The target is the GyrI-like small molecule binding domain-containing protein.

Target sequence: MPKREFLKLFRELYQPPAEPVMVDMPAMNFIMIDGSGDPETDPWHQQVVEAIYAVGYSIKFILKERSEDLDFVMPPLEGLWWAEDMTSFTEAEREDWQWTMMLMIPEPVDDEIYLEGHRKACAKKCLVAADLMRFEKFEEGLCAQIMHRGPYAEEGPTIERLHAFIAEQGRRPRGKHHEAYLSDPRRTKPGNMKTVLRQPVE

Starting nanobody (VHH), numbered sequentially rather than by an antibody scheme: EVQLVESGGGLVQPGGSLTLSCAASGFAVSKNIMAWYRQAPGKKRELVAYIIGKRRIYYMKSVKGRFTISRDNAKNSVYLQMNSLRAEDTAVYYCAAIDKKKNQLYWGQGTLVTVSS

A model of the two together, with the target as the first chain:
Amino acid sequence: MPKREFLKLFRELYQPPAEPVMVDMPAMNFIMIDGSGDPETDPWHQQVVEAIYAVGYSIKFILKERSEDLDFVMPPLEGLWWAEDMTSFTEAEREDWQWTMMLMIPEPVDDEIYLEGHRKACAKKCLVAADLMRFEKFEEGLCAQIMHRGPYAEEGPTIERLHAFIAEQGRRPRGKHHEAYLSDPRRTKPGNMKTVLRQPVE
Amino acid sequence: EVQLVESGGGLVQPGGSLTLSCAASGFAVSKNIMAWYRQAPGKKRELVAYIIGKRRIYYMKSVKGRFTISRDNAKNSVYLQMNSLRAEDTAVYYCAAIDKKKNQLYWGQGTLVTVSS
């Protein structure tokens, strides 16, 4: 049986055009772990990402064991980014960044399935970051979004285009800068990477 | 060597308040993740609150609005201010530290909080 592919099921959310667009984000469940500081110099970020995938795969395995038609392709890793005193985190020093790494978890996963997946993942491997994991519903509502093509370090101009679009729409940013990572940086040349940049608006 | 020493537990009536303290040695509280856990009789240890970096704070749902985690970098200490205490808050409370470099979790010995009339 074909696996559920959420990039196809939620095409508007995960495959936006290169031009900025508005999108209404539905409520979705996520596993989330918080962090702070520069992901490139702080080992916490890597430990967080490892814990997210370990638990995510344990949940996927539990669903597949219950029914083959519940199986799914792992959704993209996502992240929220902000700095306390800035309207855009790109203006802050990286050591002052706040972030949440997260992964969308599909229906019919509830608290019981999440807790079992968490328990199984932690039994197989020492995952200190999983002790800080939460499973919660997250609803951003109306957002502006754009596809960024290229290295993460080159996101500045793309973010500026996104915010110019928000102003053109007569809206203001709210909440936190949101990214969905469509490419595995270990397997994708930097120039070919795709990242959805999403900004909640009011 | 990392050591975490909790204090401030005791017997309190419902609606009362307590402040738990955790004095750390062998690492800096400002550079690590600090957390409070609790374990009620017959239940698994559960995360109550944590603080990461300058300002990233989390509270479990049942304590949000009643409990406040804070730290004092000069005293290398972490606190849990517990207000509006309820019987279900009765537990042994543990201070914990996560050493991000070693990927290791350290525990204090715990302090008992009893909420009873």

All structures and binding outcomes described here came from computed models of the complex, and none was measured.

## Design 1: Y50W

Y50W, in the binder's CDR2, came out far behind the starting sequence in the prediction. Y50 had donated a hydrogen bond to target D34 while resting against target L132, serving a polar and a nonpolar neighbour at once. With tryptophan, the binder could not be placed reliably. The larger ring, which lacks the hydroxyl, may have been unable to do both jobs. The starting sequence remained the baseline, the best design so far.

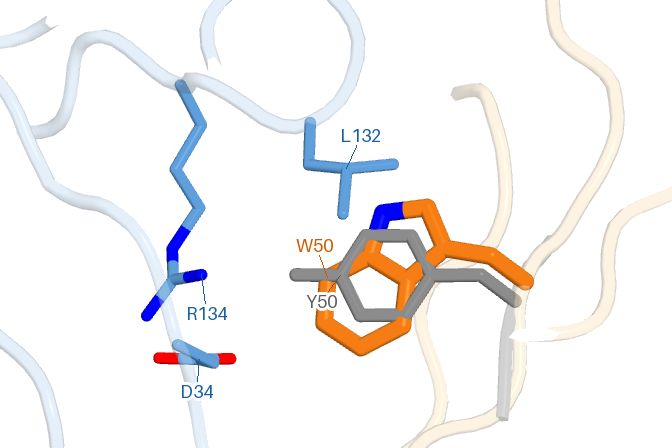
Y50W beside target D34, L132 and R134, with the old side chain gray, the new one orange and target residues blue. These views use one predicted model apiece and draw its polar contacts as dashes; a bond that most other predictions lack is treated as absent in the text.

## Design 2: K100L

The CDR3 substitution K100L was predicted to destabilize the complex and was dropped. K100 had formed a salt bridge with target D42, lain against target W44 and made a backbone hydrogen bond to target Q47. Leucine offers hydrocarbon surface but no charge, so losing the salt bridge is a plausible cause, although the new pose was too uncertain to confirm it.

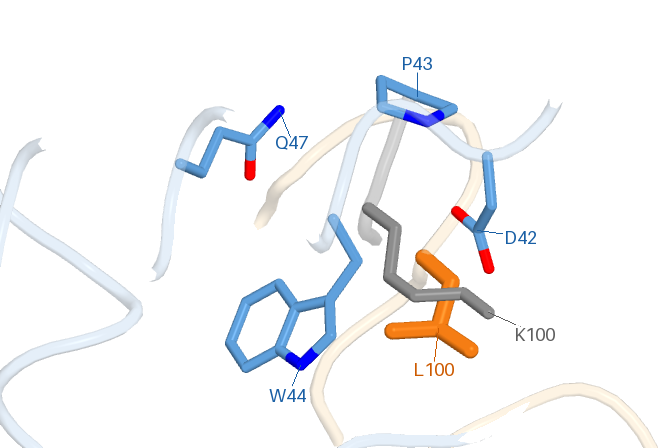
K100L with target D42, P43, W44 and Q47.

## Design 3: Y50V

With Y50V, the design fell behind the baseline in the prediction and was set aside. No dependable binding pose emerged. Valine is short and has no hydroxyl, so it presumably could not span the gap between target D34 and L132 as tyrosine had.

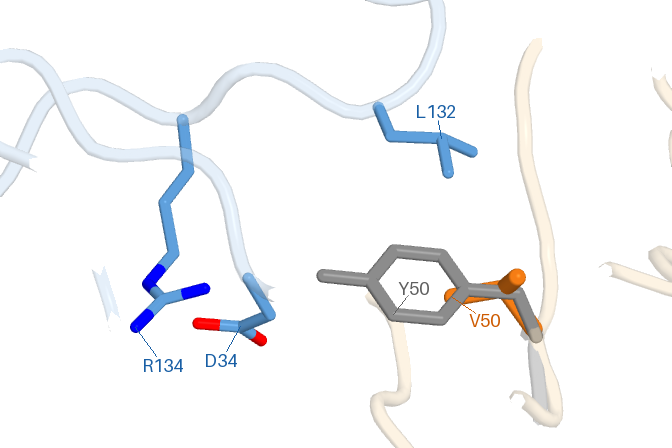
The Y50V variant laid onto the earlier design's pose, near target D34, L132 and R134.

## Design 4: L105Y

L105Y, in CDR3, left the prediction essentially unchanged, and leucine stayed. L105 had only grazed target V128 and D131, whereas tyrosine settled against V128 and hydrogen-bonded to D131. Binder N103 also gained hydrogen bonds to the target backbone at C126 and V128, but binder I98 lost contact with target W44. The gains and the loss may have offset each other.

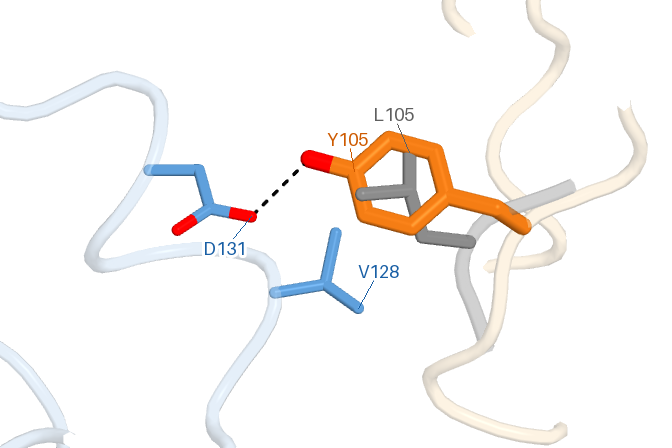
L105Y next to target V128 and D131.

## Design 5: L105F

L105F was predicted to stabilize the complex and became part of the baseline. Where leucine had scarcely reached the target, phenylalanine lay against both V128 and D131, and binder Y50 picked up packing against target D34. The ring probably filled space that leucine left open. Unlike tyrosine, it brought no hydroxyl, a group that must give up favorable contacts with water when it enters an interface.

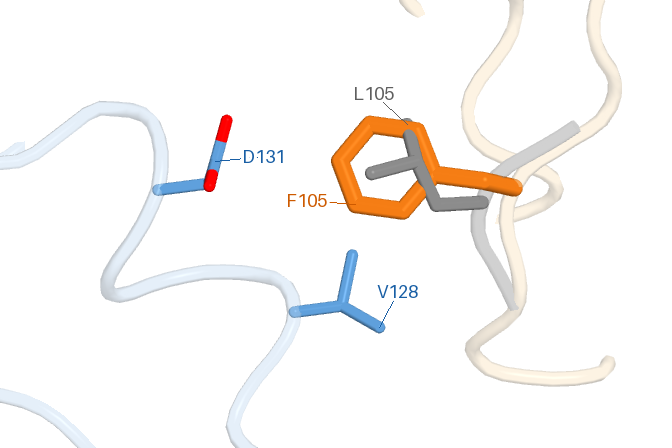
L105F next to target V128 and D131.

## Design 6: G53H

The prediction put G53H, in CDR2, behind the baseline, so glycine was kept. G53 had been in marginal contact with target S36. Histidine made fuller contact there, but nearby binder R55 lost its packing against target E84. Glycine takes little room and allows unusual backbone angles, so a side chain here may have disturbed the loop's fit.

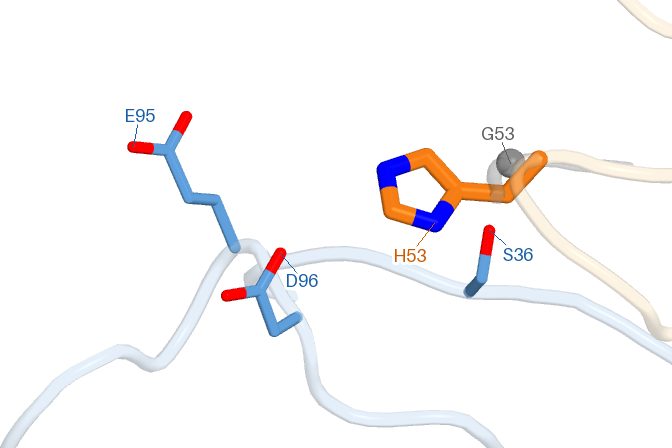
G53H with target S36, E95 and D96.

## Design 7: K101Y

K101Y, in CDR3, came out ahead in the prediction and was carried forward with L105F. The lysine had just brushed target P43, while tyrosine rested against it. Binder K100 also gained contact with P43, although binder Y58 drew away from target R134. Aromatic faces pair well with proline rings, which likely made tyrosine a better partner than a flexible, charged chain.

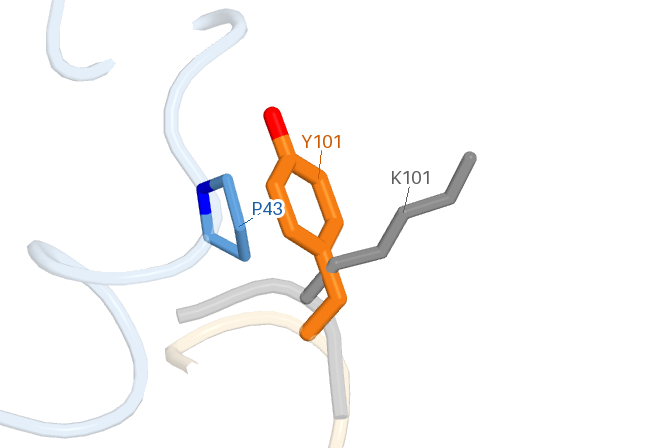
K101Y beside target P43.

## Design 8: R56L

In CDR2, R56L was predicted to stabilize the complex, and it joined L105F and K101Y in the baseline. R56 had contacted target D34, W82 and Q98 and formed a salt bridge with D34, but it also sat near the positive charge of target R134. Leucine kept that packing and added target G35, while binder Y37, in the framework, lost its packing against target D131.

Relief from repulsion, together with a snug nonpolar fit, probably outweighed the lost salt bridge. A charged residue is best judged by all its neighbours.

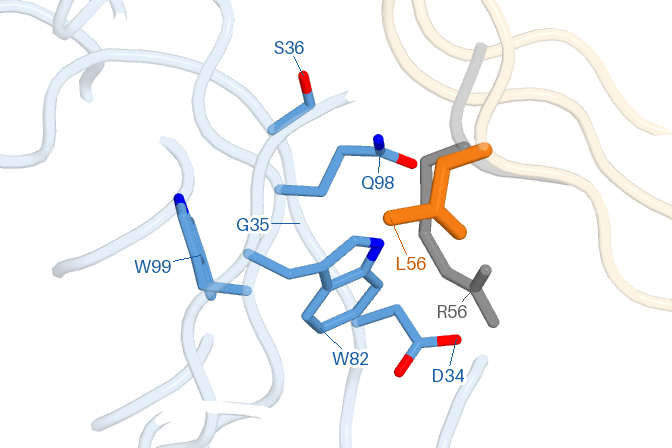
R56L among target D34, G35, S36, W82, Q98 and W99.

## Design 9: N103Y

The CDR3 substitution N103Y finished level with the baseline in the prediction and was not adopted. Asparagine and tyrosine both leaned on target Q47 and V128, and binder K100 lost contact with target P43. The larger side chain found no new partner, which may explain why its extra surface brought no benefit.

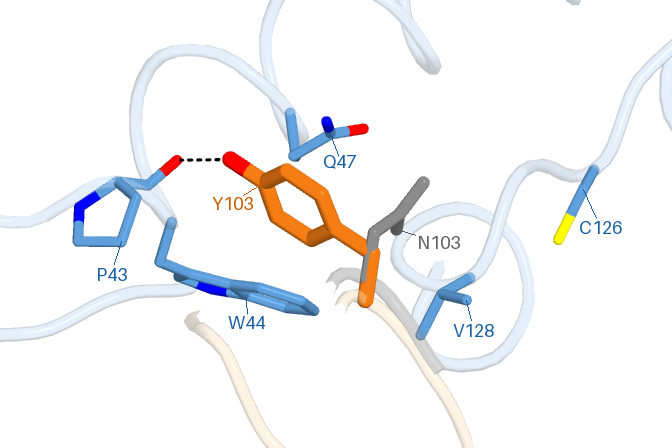
N103Y with target P43, W44, Q47, C126 and V128.

## Design 10: F105Y

F105Y came out behind in the prediction, leaving phenylalanine in place. Tyrosine preserved the packing against target V128 and D131 and added a hydrogen bond to D131. However, binder Y37 lost its own hydrogen bond to D131, and binder K100 slipped off target P43. The new hydroxyl may simply have competed with Y37 for the same partner. This agreed with the earlier comparisons against leucine, in which only phenylalanine had come out ahead.

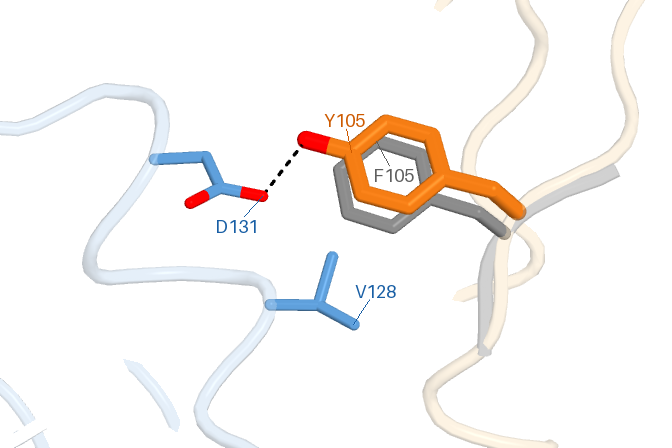
F105Y beside target V128 and D131.

## Design 11: F105V

Shrinking the same side chain with F105V was predicted to destabilize the complex, and the baseline stood. Valine still reached target V128 but no longer D131, and the hydrogen bond from binder Y37 to D131 disappeared. Binder Y58 regained contact with target R134, evidently without making up the difference. Covering both V128 and D131 seemed to require the reach of a ring.

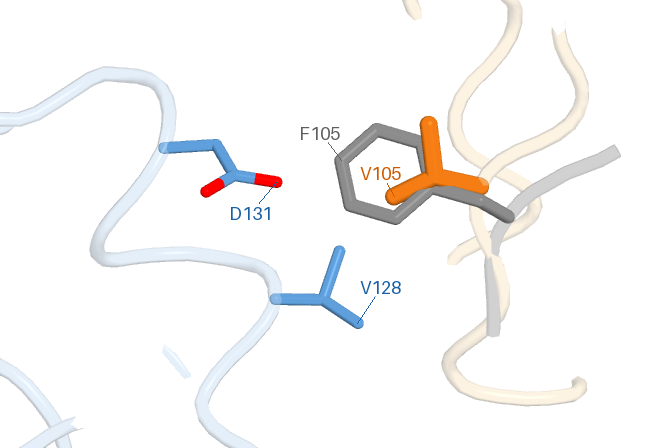
F105V beside target V128 and D131.

## Design 12: G53E

G53E fell behind the baseline in the prediction and was discarded. In place of glycine's faint contact with target S36, glutamate brought a negative charge close to target D42. Packing was also lost between binder I52 and target S36, binder L56 and target Q98, and binder K100 and target D42. Charge repulsion may have added to the more general cost of fitting a side chain into this position.

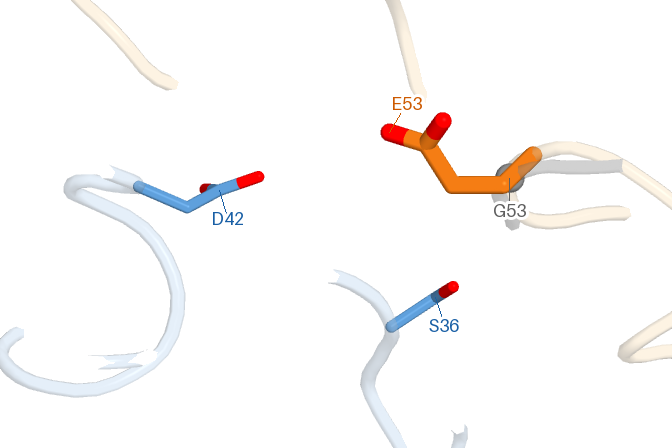
G53E near target S36 and D42.

## Design 13: Y58K

Y58K, in CDR2, made no appreciable difference to the prediction, so tyrosine remained. In this baseline Y58 only skimmed target R134. Lysine placed a positive charge near that arginine, yet no clear penalty followed. The contacts do not explain this tolerance, though a flexible side chain with access to water might soften the repulsion.

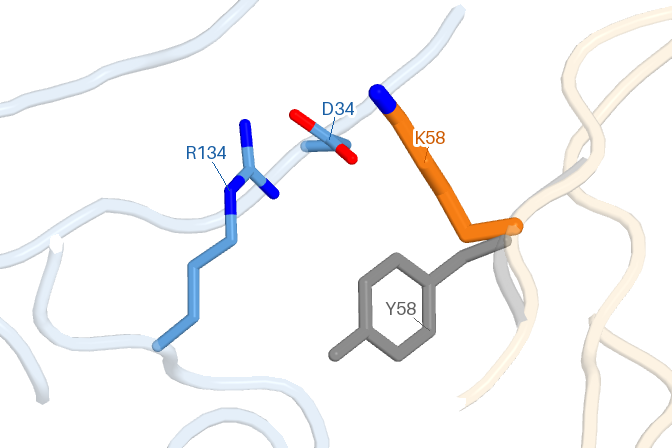
Y58K with target D34 and R134.

## Design 14: I52Y

The CDR2 substitution I52Y was predicted to destabilize the complex and was not kept. I52 had lain along target D34, G35 and S36. Tyrosine held on to G35 and S36, reached target W44 and hydrogen-bonded to target D42, but it left D34. Although binder Y37 gained packing against target D131, binder Y50 lost its hydrogen bond to D34 and binder L56 came away from target W82 and Q98. The bulky ring appeared to make its new contacts at its neighbours' expense.

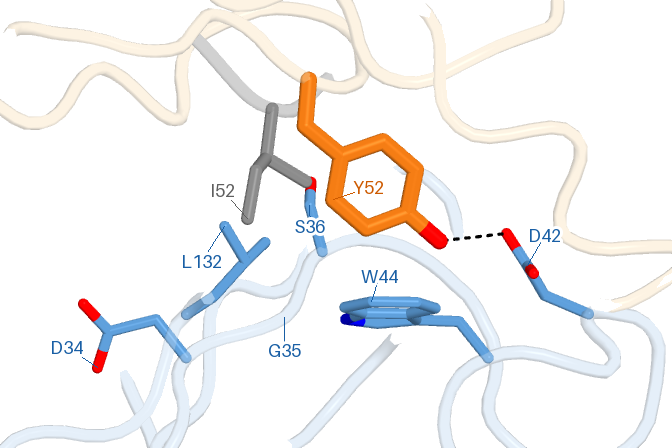
I52Y among target D34, G35, S36, D42, W44 and L132.

## Design 15: I98F

With I98F, in CDR3, the design came out far behind in the prediction, and isoleucine was retained. I98 had nestled against the hydrophobic target residues W44, V128 and L132. Phenylalanine kept W44 and V128 but lost L132, which binder I33 in CDR1 now touched. The hydrogen bond from binder Y37 to target D131 vanished, as did the contacts of binder I52 with target S36 and binder N103 with target V128. Such scattered losses suggest that the rigid ring shifted the way the binder sat, despite having suitably nonpolar chemistry.

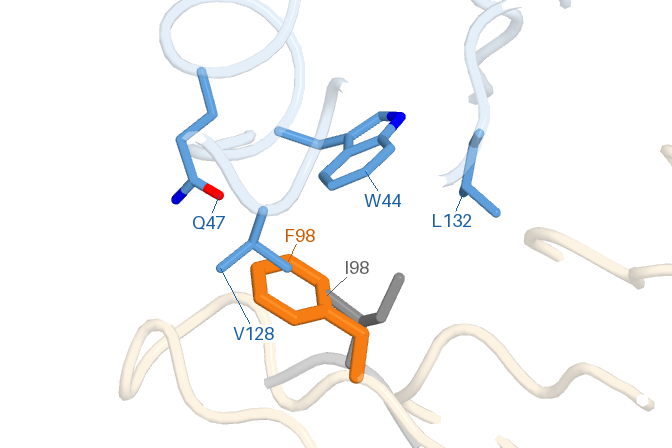
I98F with target W44, Q47, V128 and L132.

## Design 16: G53Q

G53Q was predicted to destabilize the complex, so glycine again stayed. Glutamine turned a slight contact with target S36 into packing and a hydrogen bond, and it also bonded to the backbone of target E95. Elsewhere, binder I33 and Y37 gained packing against target L132 and D131, respectively, while binder I52 lost target S36 and binder L56 lost target Q98.

Histidine, glutamate and glutamine had each cost a neighbouring CDR2 residue some contact. Their shared problem was therefore probably size or backbone geometry.

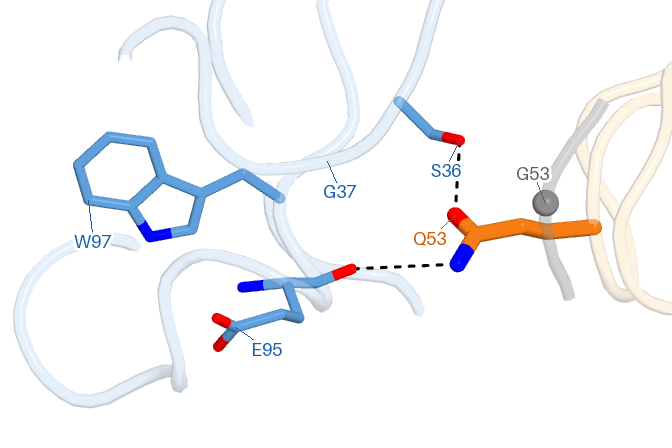
G53Q with target S36, G37, E95 and W97.

## Design 17: Y50H

The prediction placed Y50H far behind the baseline, and it was rejected. Like tyrosine, histidine hydrogen-bonded to target D34 and touched target L132, and it also pressed against D34. Binder Y58 gained contact with target R134 and a hydrogen bond to target E136. The hydrogen bond from binder Y37 moved to the backbone of target D131, while binder K100 and N103 lost their packing against target P43 and Q47, respectively. The smaller ring may have repositioned the binder, but these contacts do not readily account for so large a setback.

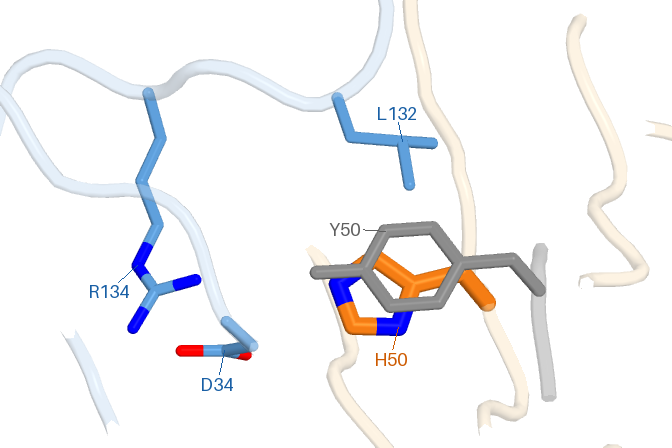
Y50H beside target D34, L132 and R134.

## Design 18: N32Y

N32Y, in CDR1, was about neutral in the prediction and was not carried forward. Neither asparagine nor tyrosine made lasting contact with the target, and the only gain was packing between binder Y37 and target D131. The position probably lay too far from the target to matter much.

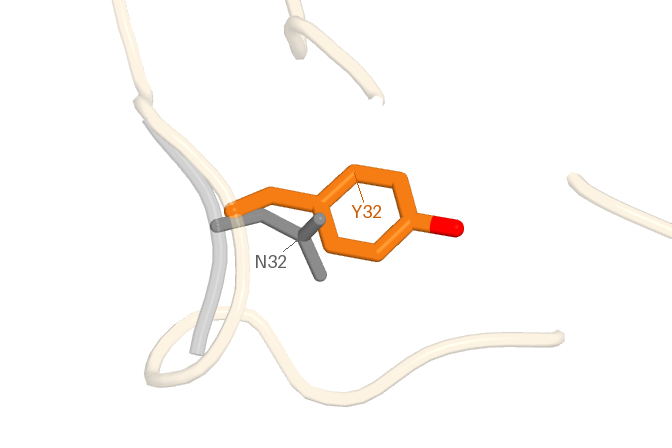
N32Y, with no target residue close enough to be drawn.

## The best design and what the predictions favor

The best design combined R56L, K101Y and L105F. It came out far ahead of the starting nanobody in the prediction, and its interface was modelled with confidence.

Its sequence: EVQLVESGGGLVQPGGSLTLSCAASGFAVSKNIMAWYRQAPGKKRELVAYIIGKRLIYYMKSVKGRFTISRDNAKNSVYLQMNSLRAEDTAVYYCAAIDKYKNQFYWGQGTLVTVSS

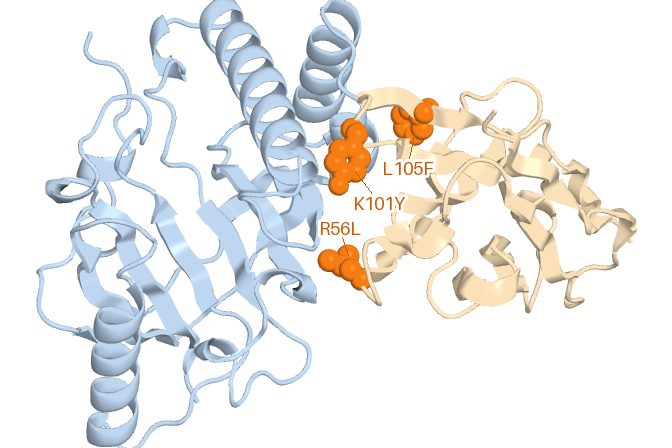
The whole final complex, with the target pale blue, the binder pale orange and the side chains changed by R56L, K101Y and L105F as orange spheres.

In the binder's CDR2, the predictions favor tyrosine at 50 to link target D34 and L132, isoleucine at 52 along the target strand from D34 to S36, and glycine at 53. At 56 they prefer uncharged leucine, against target W82 and Q98, to an arginine near target R134. Binder K54 and R55 formed salt bridges with target D96 and E84, respectively, though neither position was varied.

In CDR3, they favor branched, nonpolar isoleucine at 98 against target W44, V128 and L132, and lysine at 100 for target D42. Aromatic rings suit two places where the original side chains made only light contact: tyrosine at 101 against target P43, and phenylalanine at 105 against target V128 and D131, leaving binder Y37 to supply the hydrogen bond to D131. Binder positions 32, 58 and 103 were indifferent to the single substitution tried at each.

The predictions argue against replacing binder Y50, putting bulky rings at 52 or 98, adding a side chain at 53, removing the charge at 100, or trading the phenylalanine at 105 for valine or tyrosine. They favor filling loose spots while preserving the surrounding contacts, since an added hydrogen bond repeatedly brought no predicted benefit when neighbouring residues lost their hold.